Client: The target is a DUF1036 domain-containing protein from Paenibacillus: MSLYFRNSTNSAVRLVIFYTDINKCGIPIVGARGILSGWYRLEPGQTREIVRGSIGGRTINYYAENIARTRVWSGNFLGLVPNYTFSGCWGWSFPDRDLCENCRRVRFRTLDIQPGLVNYTVNFITSSSQRQTNLKDVVAALPSKKVKAK

The starting minibinder is: MKKIELYVESLSIKLGGTGTIEASLSDSDDDDDEIKVSAKLKDGSITAEYKNGVWTFELESKDKDLDVDQEFDDEEDFEEFMEALEKALNR

Predicted complex (target, then binder):
Amino acid sequence: MSLYFRNSTNSAVRLVIFYTDINKCGIPIVGARGILSGWYRLEPGQTREIVRGSIGGRTINYYAENIARTRVWSGNFLGLVPNYTFSGCWGWSFPDRDLCENCRRVRFRTLDIQPGLVNYTVNFITSSSQRQTNLKDVVAALPSKKVKAK
Amino acid sequence: MKKIELYVESLSIKLGGTGTIEASLSDSDDDDDEIKVSAKLKDGSITAEYKNGVWTFELESKDKDLDVDQEFDDEEDFEEFMEALEKALNR
Repeated sequence: MSLYFRNSTNSAVRLVIFYTDINKCGIPIVGARGILSGWYRLEPGQTREIVRGSIGGRTINYYAENIARTRVWSGNFLGLVPNYTFSGCWGWSFPDRDLCENCRRVRFRTLDIQPGLVNYTVNFITSSSQRQTNLKDVVAALPSKKVKAK
Repeated sequence: MKKIELYVESLSIKLGGTGTIEASLSDSDDDDDEIKVSAKLKDGSITAEYKNGVWTFELESKDKDLDVDQEFDDEEDFEEFMEALEKALNR
């Protein structure tokens, strides 16, 4: 039972995750509020097990970019990350930025995993520039919504 | 989206599965996320997939003689359909 990340693009991707962990980062005084872990490199077509164990009911934040930084996979949760590889307890607030000389802000995407899920995969893809809106034309003749059990 | 996962879990249990569900999110970092939720049954499967604004629901159960394949362009219509299906299985 794990959280997996897959790179289904044709370029290498690097990934960073952030989540709360009271057992590892429960020292409250100043600084660390959770685990920051990254950067994980994902080669094209690679699937990696990034978070092991029971994932149901957890909230995991992630951010990814291709190596050239021409494409990002992000969300609305602003956080501070180092530009170098790091794994450990990490603070999140503006005061912590003053203690990190080689850091930048990124927008994490928050993933809230339902309690019943045993495996979850986040699959990085590129959107097609050929994406079309023809689905509205097809929907003009909606199929039946009825279902019959025998 | 949370309702759809709960319905798939509930249907799996009612149709002889374990209630264990799996999910994937294909993140394109634009408005076209793709979502797949699935469960295995004793002799079949349940799949709900969101792609390009359309939900596709596939349910096959040889034990219950069910073969459902439906598309929905409105998530609320899909949720209503799943609620009706769940109630029909409760009889």

Consultant: Every structure and outcome here is a computed prediction, with no lab measurement behind it.

Client: Binder residues D32 and Q70 make no lasting target contact. True or false: D32E with Q70K would cost some predicted binding.

Consultant: False; predicted binding is retained, and the parent sequence stays. The pose shifts, with K70 only grazing target A149.

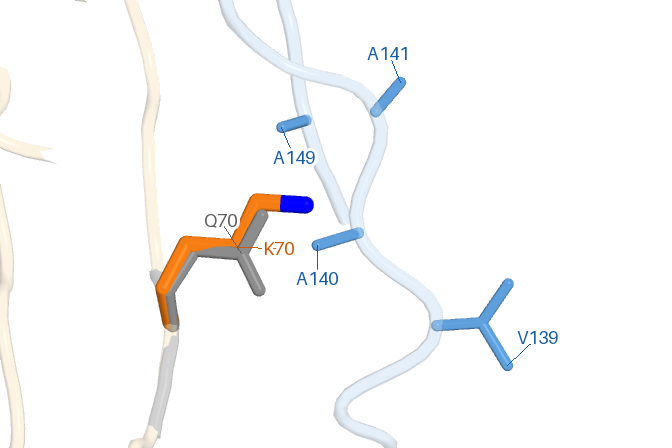
Q70K near target V139 and A149, old binder overlaid on the new pose (old side chain gray, new orange, target residues blue). These views use one predicted model apiece and draw its polar contacts as dashes; the text follows the consensus of the predictions, so the two can differ.

Client: E22 rests against target N119, and D30 hydrogen-bonds to target S127. Before I order E22R with D30E, does the pair hurt predicted binding?

Consultant: Yes, modelled binding suffers badly. No reliable pose emerges, and either edit could be responsible.

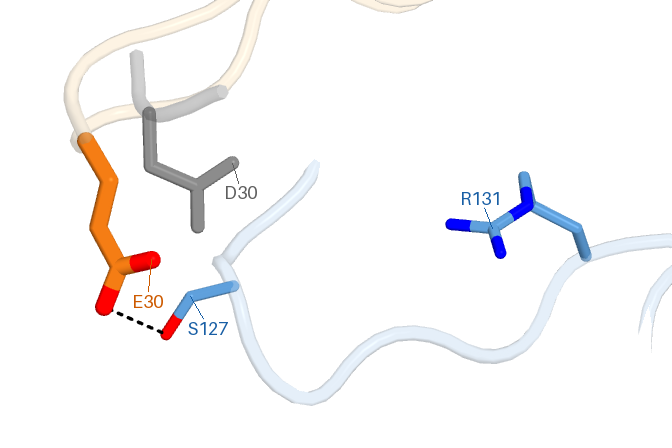
D30E beside target S127 and R131.

Client: S24 touches target T121, while L25 lies against target Y120 and pairs with the target's backbone. Would an S24E, L25A variant be expected to lose grip?

Consultant: Yes, its predicted grip loosens, and the pose becomes uncertain. Lost leucine packing or the added charge may be why.

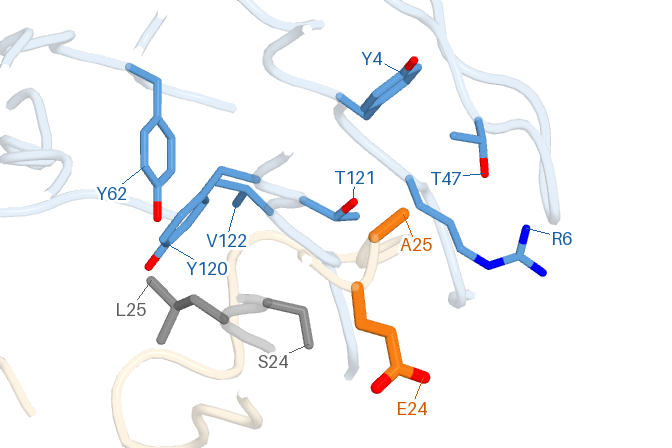
S24E and L25A on the earlier pose, near target Y120 and T121.

Client: Take L25 again, plus F81, which lacks steady target contact. Claim: an L25P, F81Y variant and the parent sequence are predicted to bind about equally.

Consultant: False; computed binding is far worse, with no dependable pose. Proline lacks the backbone NH used in strand pairing, making it the likelier, though unisolated, cause.

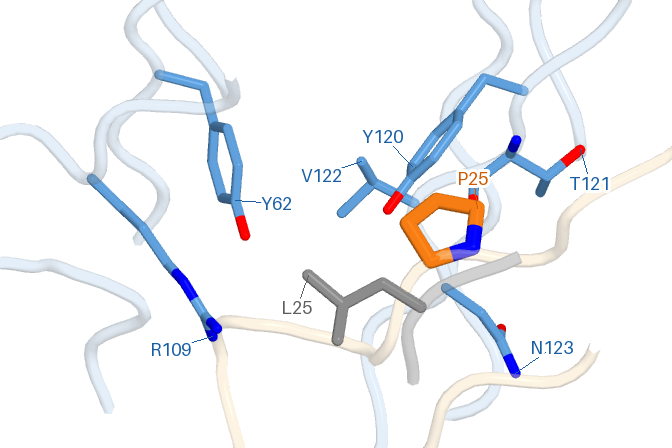
L25P on the earlier pose, near target Y120, T121 and N123.

Client: A23 touches target L117 and Y120, with backbone bonds to target N119 and T121; Q70 has no steady partner. Up, down or flat for A23N with Q70D?

Consultant: Flat, by prediction, so neither is kept. In a different pose, N23 hydrogen-bonds to target Y120 and pairs with target T121 and N123, suggesting the strand has slid along. D70 brushes target V147.

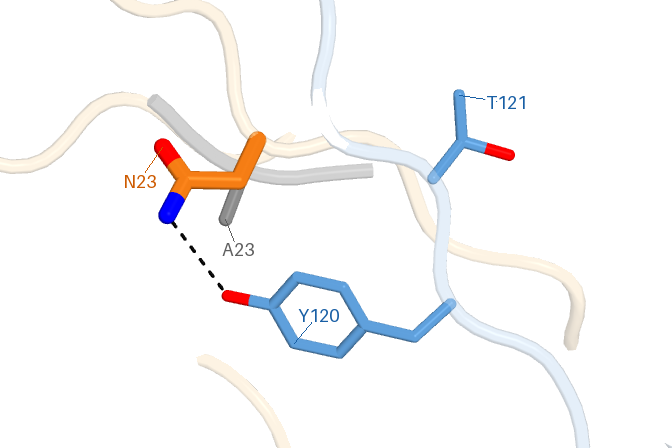
A23N near target Y120 and T121, old binder overlaid on the new pose.

Client: In the binder's loops, T20 leans on target V118 and N52 holds no contact. Is T20E with N52D a gain or a loss?

Consultant: A predicted gain, and both join the parent sequence. The pose shifts; E20 still meets target V118, and D52 skims target Q130. Those contacts hardly explain it.

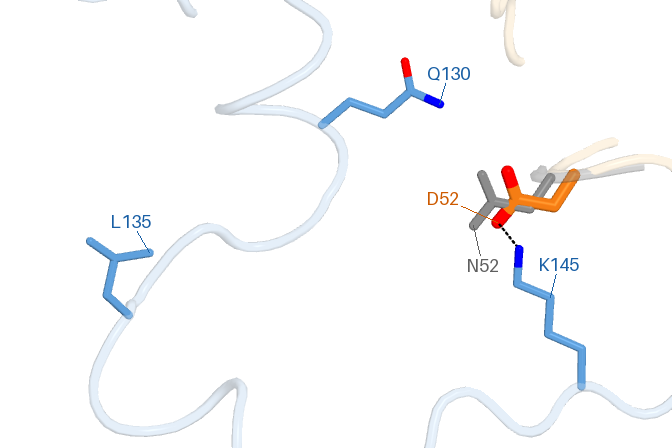
N52D near target Q130, L135 and K145.

Client: A23 still sits against target L117 and Y120. True or false: A23L would cost predicted binding.

Consultant: True, much of it is predicted to go, and no pose is convincing. Leucine may crowd the paired strands.

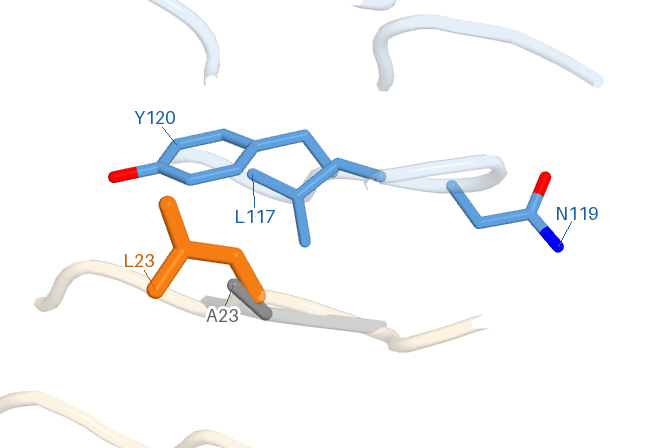
A23L on the earlier pose, beside target L117, N119 and Y120.

Client: Before I order A23F at that same spot, does it hurt modelled binding?

Consultant: Yes, modelled binding suffers greatly, and placement is uncertain. The ring probably needs more room than this site offers.

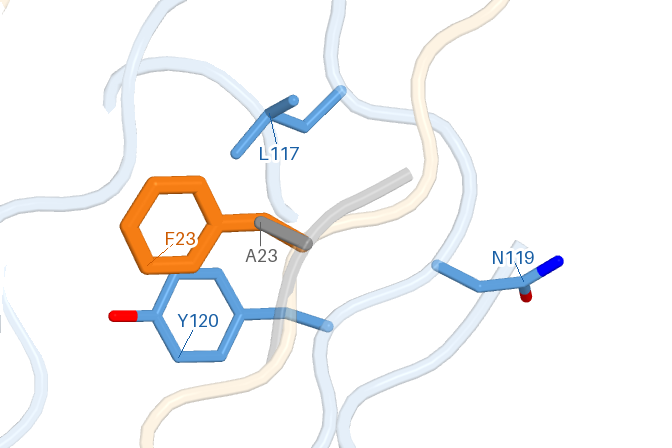
A23F beside target L117, N119 and Y120.

Client: If that alanine took the edit A23I, would the predicted grip loosen?

Consultant: Yes, the predicted grip loosens sharply, again without a trustworthy pose. Isoleucine generally suits strands, so bulk seems the likelier problem.

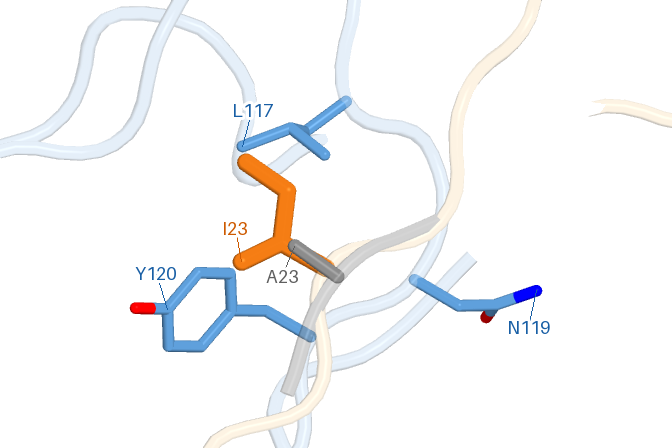
A23I on the earlier pose, beside target L117, N119 and Y120.

Client: Loop residue S28 touches target I125; E71 has no stable contact. Claim: S28K with E71M matches the parent sequence in predicted binding.

Consultant: False; it is predicted to bind far worse, with no settled pose. Lysine might disturb this acidic binder loop, but E71M could also matter.

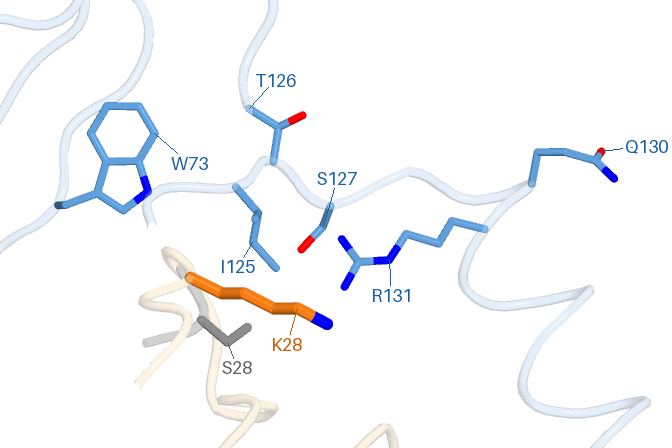
S28K near target W73, I125 and R131.

Client: E5, in the binder's first helix, meets target Q114; V54 has no regular target partner. Up, down or flat for E5Q with V54L?

Consultant: Up in the prediction, and both carry forward. In a shifted pose, Q5 hydrogen-bonds to target P115's backbone and touches target L117, while binder I21 leaves target G116. The new bond may help, though neither edit is isolated.

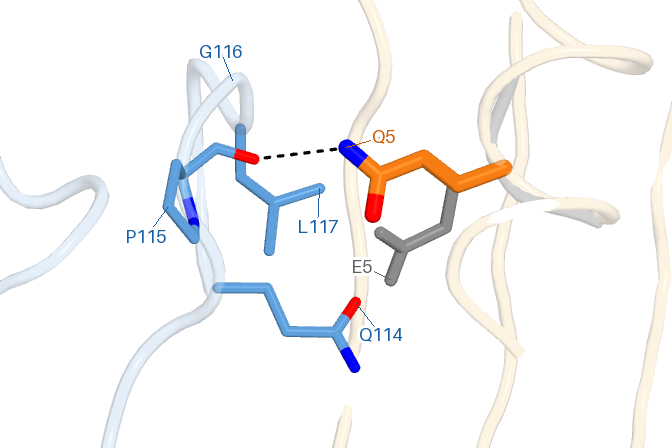
E5Q near target Q114, P115 and L117, old binder overlaid on the new pose.

Client: S24 rests on target T121, and E34 grazes target I125. In your view, is S24V with E34N a gain or a loss?

Consultant: A computed gain, giving a new parent sequence. V24 stays on target T121, and N34 brushes target Q130. Binder I21 regains target G116 and adds a backbone bond there, while Q5 loses its recent contacts. Valine's preference for strands may contribute.

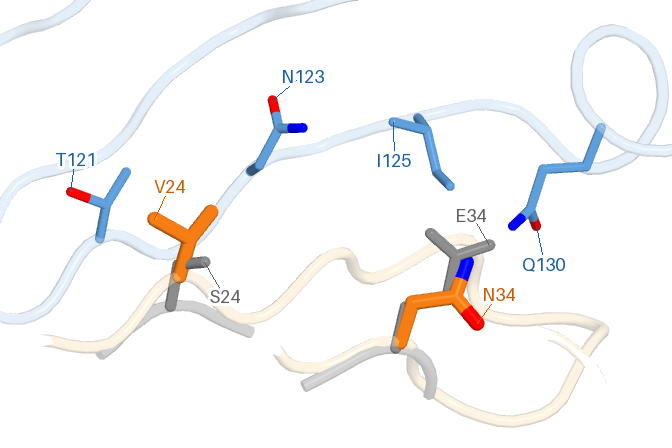
S24V and E34N with target T121, I125 and Q130.

Client: E22 now hydrogen-bonds to target N119, and A23 lies against target Y120. True or false: E22K with A23E would cost predicted binding.

Consultant: True, the predicted loss is large, and the pose is unresolved. Losing that hydrogen bond or enlarging position 23 could each explain it.

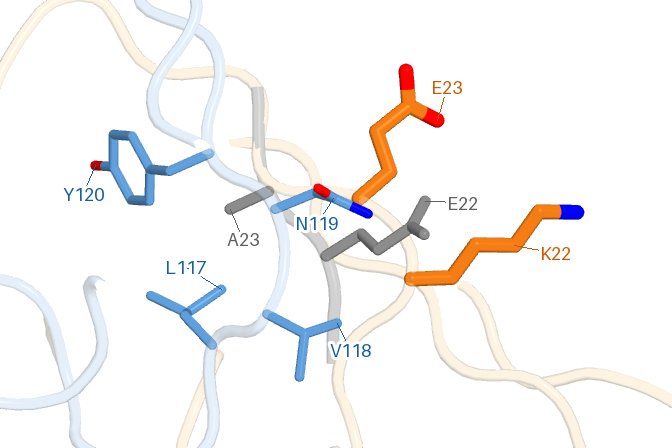
E22K and A23E on the earlier pose, near target N119 and Y120.

Client: I21 nestles against target G116 and L117, and V24 against target T121. Before I order I21V with V24D, is binding expected to suffer?

Consultant: Yes, it is expected to suffer severely, with no clear pose. Aspartate is a poor strand former, and shortening residue 21 may also sacrifice packing.

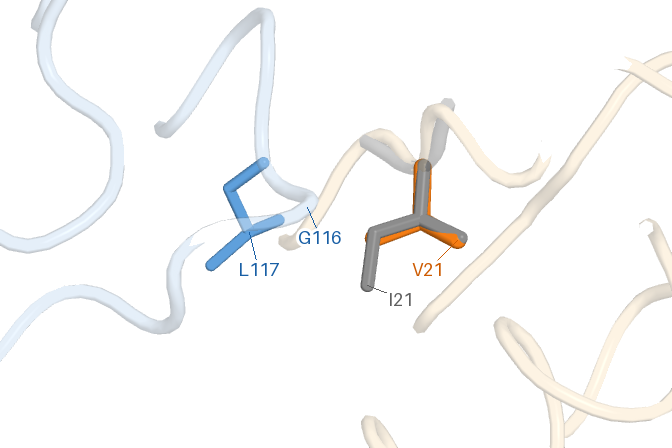
I21V on the earlier pose, beside target G116 and L117.

Client: I21 has those same partners, and D29 lightly touches target V72 and W73. Would an I21L, D29L variant lose predicted grip?

Consultant: Yes, its modelled grip is far looser, with no reliable placement. Altered branching at 21 or a greasy residue in the acidic loop may be responsible.

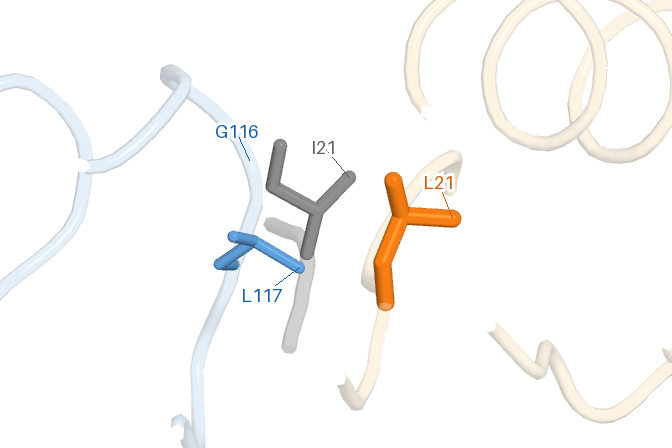
I21L beside target G116 and L117.

Client: K51, in the binder's third strand, has no persistent target contact. Claim: K51V and the parent sequence are predicted to bind about equally.

Consultant: False; the variant is predicted to bind better and becomes the parent sequence. The pose shifts and V51 just reaches target R131, too little to explain the gain.

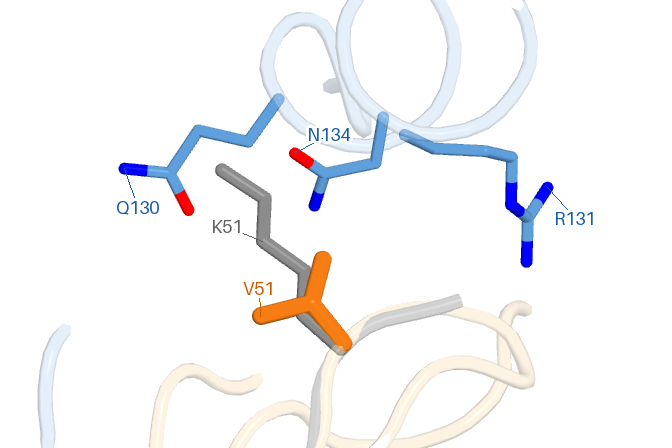
K51V near target Q130, R131 and N134, old binder overlaid on the new pose.

Client: I21 has backbone bonds to target G116 and V118, and A23 touches target Y120. Up, down or flat for I21L with A23L?

Consultant: Far down, by prediction. The pose shifts: L21 keeps target L117 and V118 but loses G116, and binder E22 loses its hydrogen bond to target N119. L23 keeps its backbone pairing and touches target L117 and Y120, so leucine may fit only at its neighbours' expense.

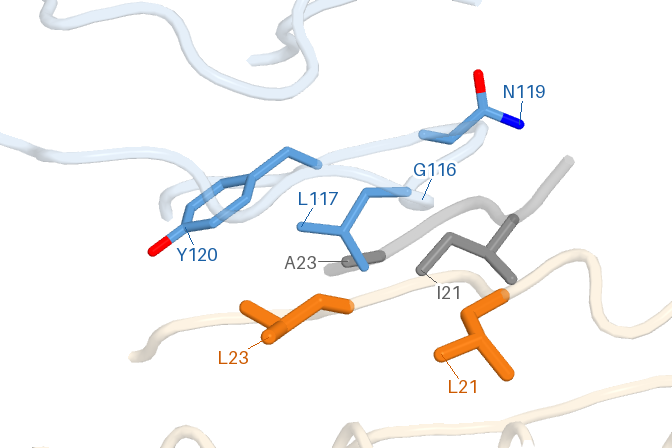
I21L and A23L with target G116, L117, N119 and Y120.

Client: A23 pairs with target N119 and T121, while S38 makes no steady contact. Is A23L with S38E a gain or a loss?

Consultant: A large predicted loss, without a credible pose. A23L alone does similar harm, so it probably suffices here.

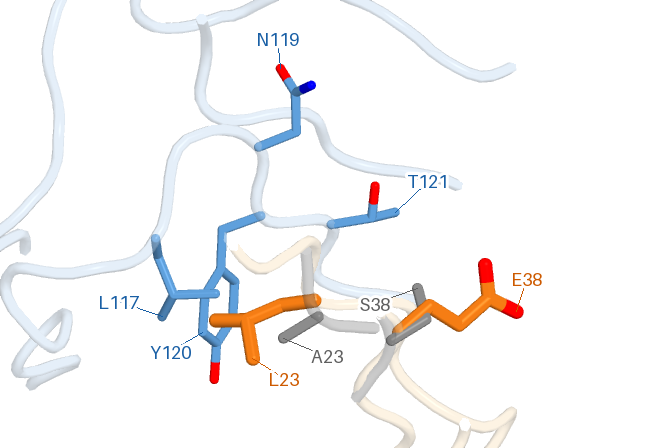
A23L and S38E on the earlier pose, with target L117, Y120 and T121.

Client: Which design comes out best, and what does this target want?

Consultant: The best carries E5Q, T20E, S24V, E34N, K51V, N52D and V54L. It has a confidently modelled interface and is predicted to bind far better than the start: MKKIQLYVESLSIKLGGTGEIEAVLSDSDDDDDNIKVSAKLKDGSITAEYVDGLWTFELESKDKDLDVDQEFDDEEDFEEFMEALEKALNR

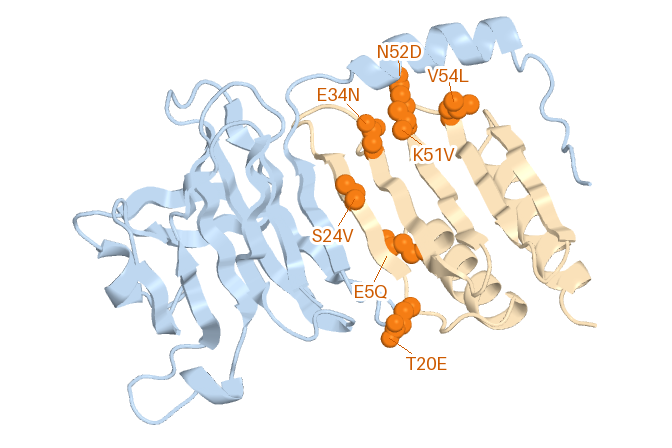
The final complex, target pale blue and binder pale orange, with side chains changed from the start as orange spheres.

Consultant: The predictions favor a binder strand, residues 21 to 27, pairing backbone to backbone along target G116 to I125. They favor isoleucine at 21 against target G116 and L117, small alanine at 23 and leucine at 25 against target Y120, and valine at 24 on target T121. Polar side chains complete the interface: binder E22 hydrogen-bonds to target N119, S26 to target N123 and D27 to target Y62, while acidic D27 and D33 form salt bridges with target R109.

The clearest predicted warning is against bulky hydrophobic residues at 23; asparagine is tolerated there, but in a different pose. Paired edits also argue, less directly, against positive charge at 22 or 28, acids at 24, proline or alanine at 25, and even conservative replacements of I21.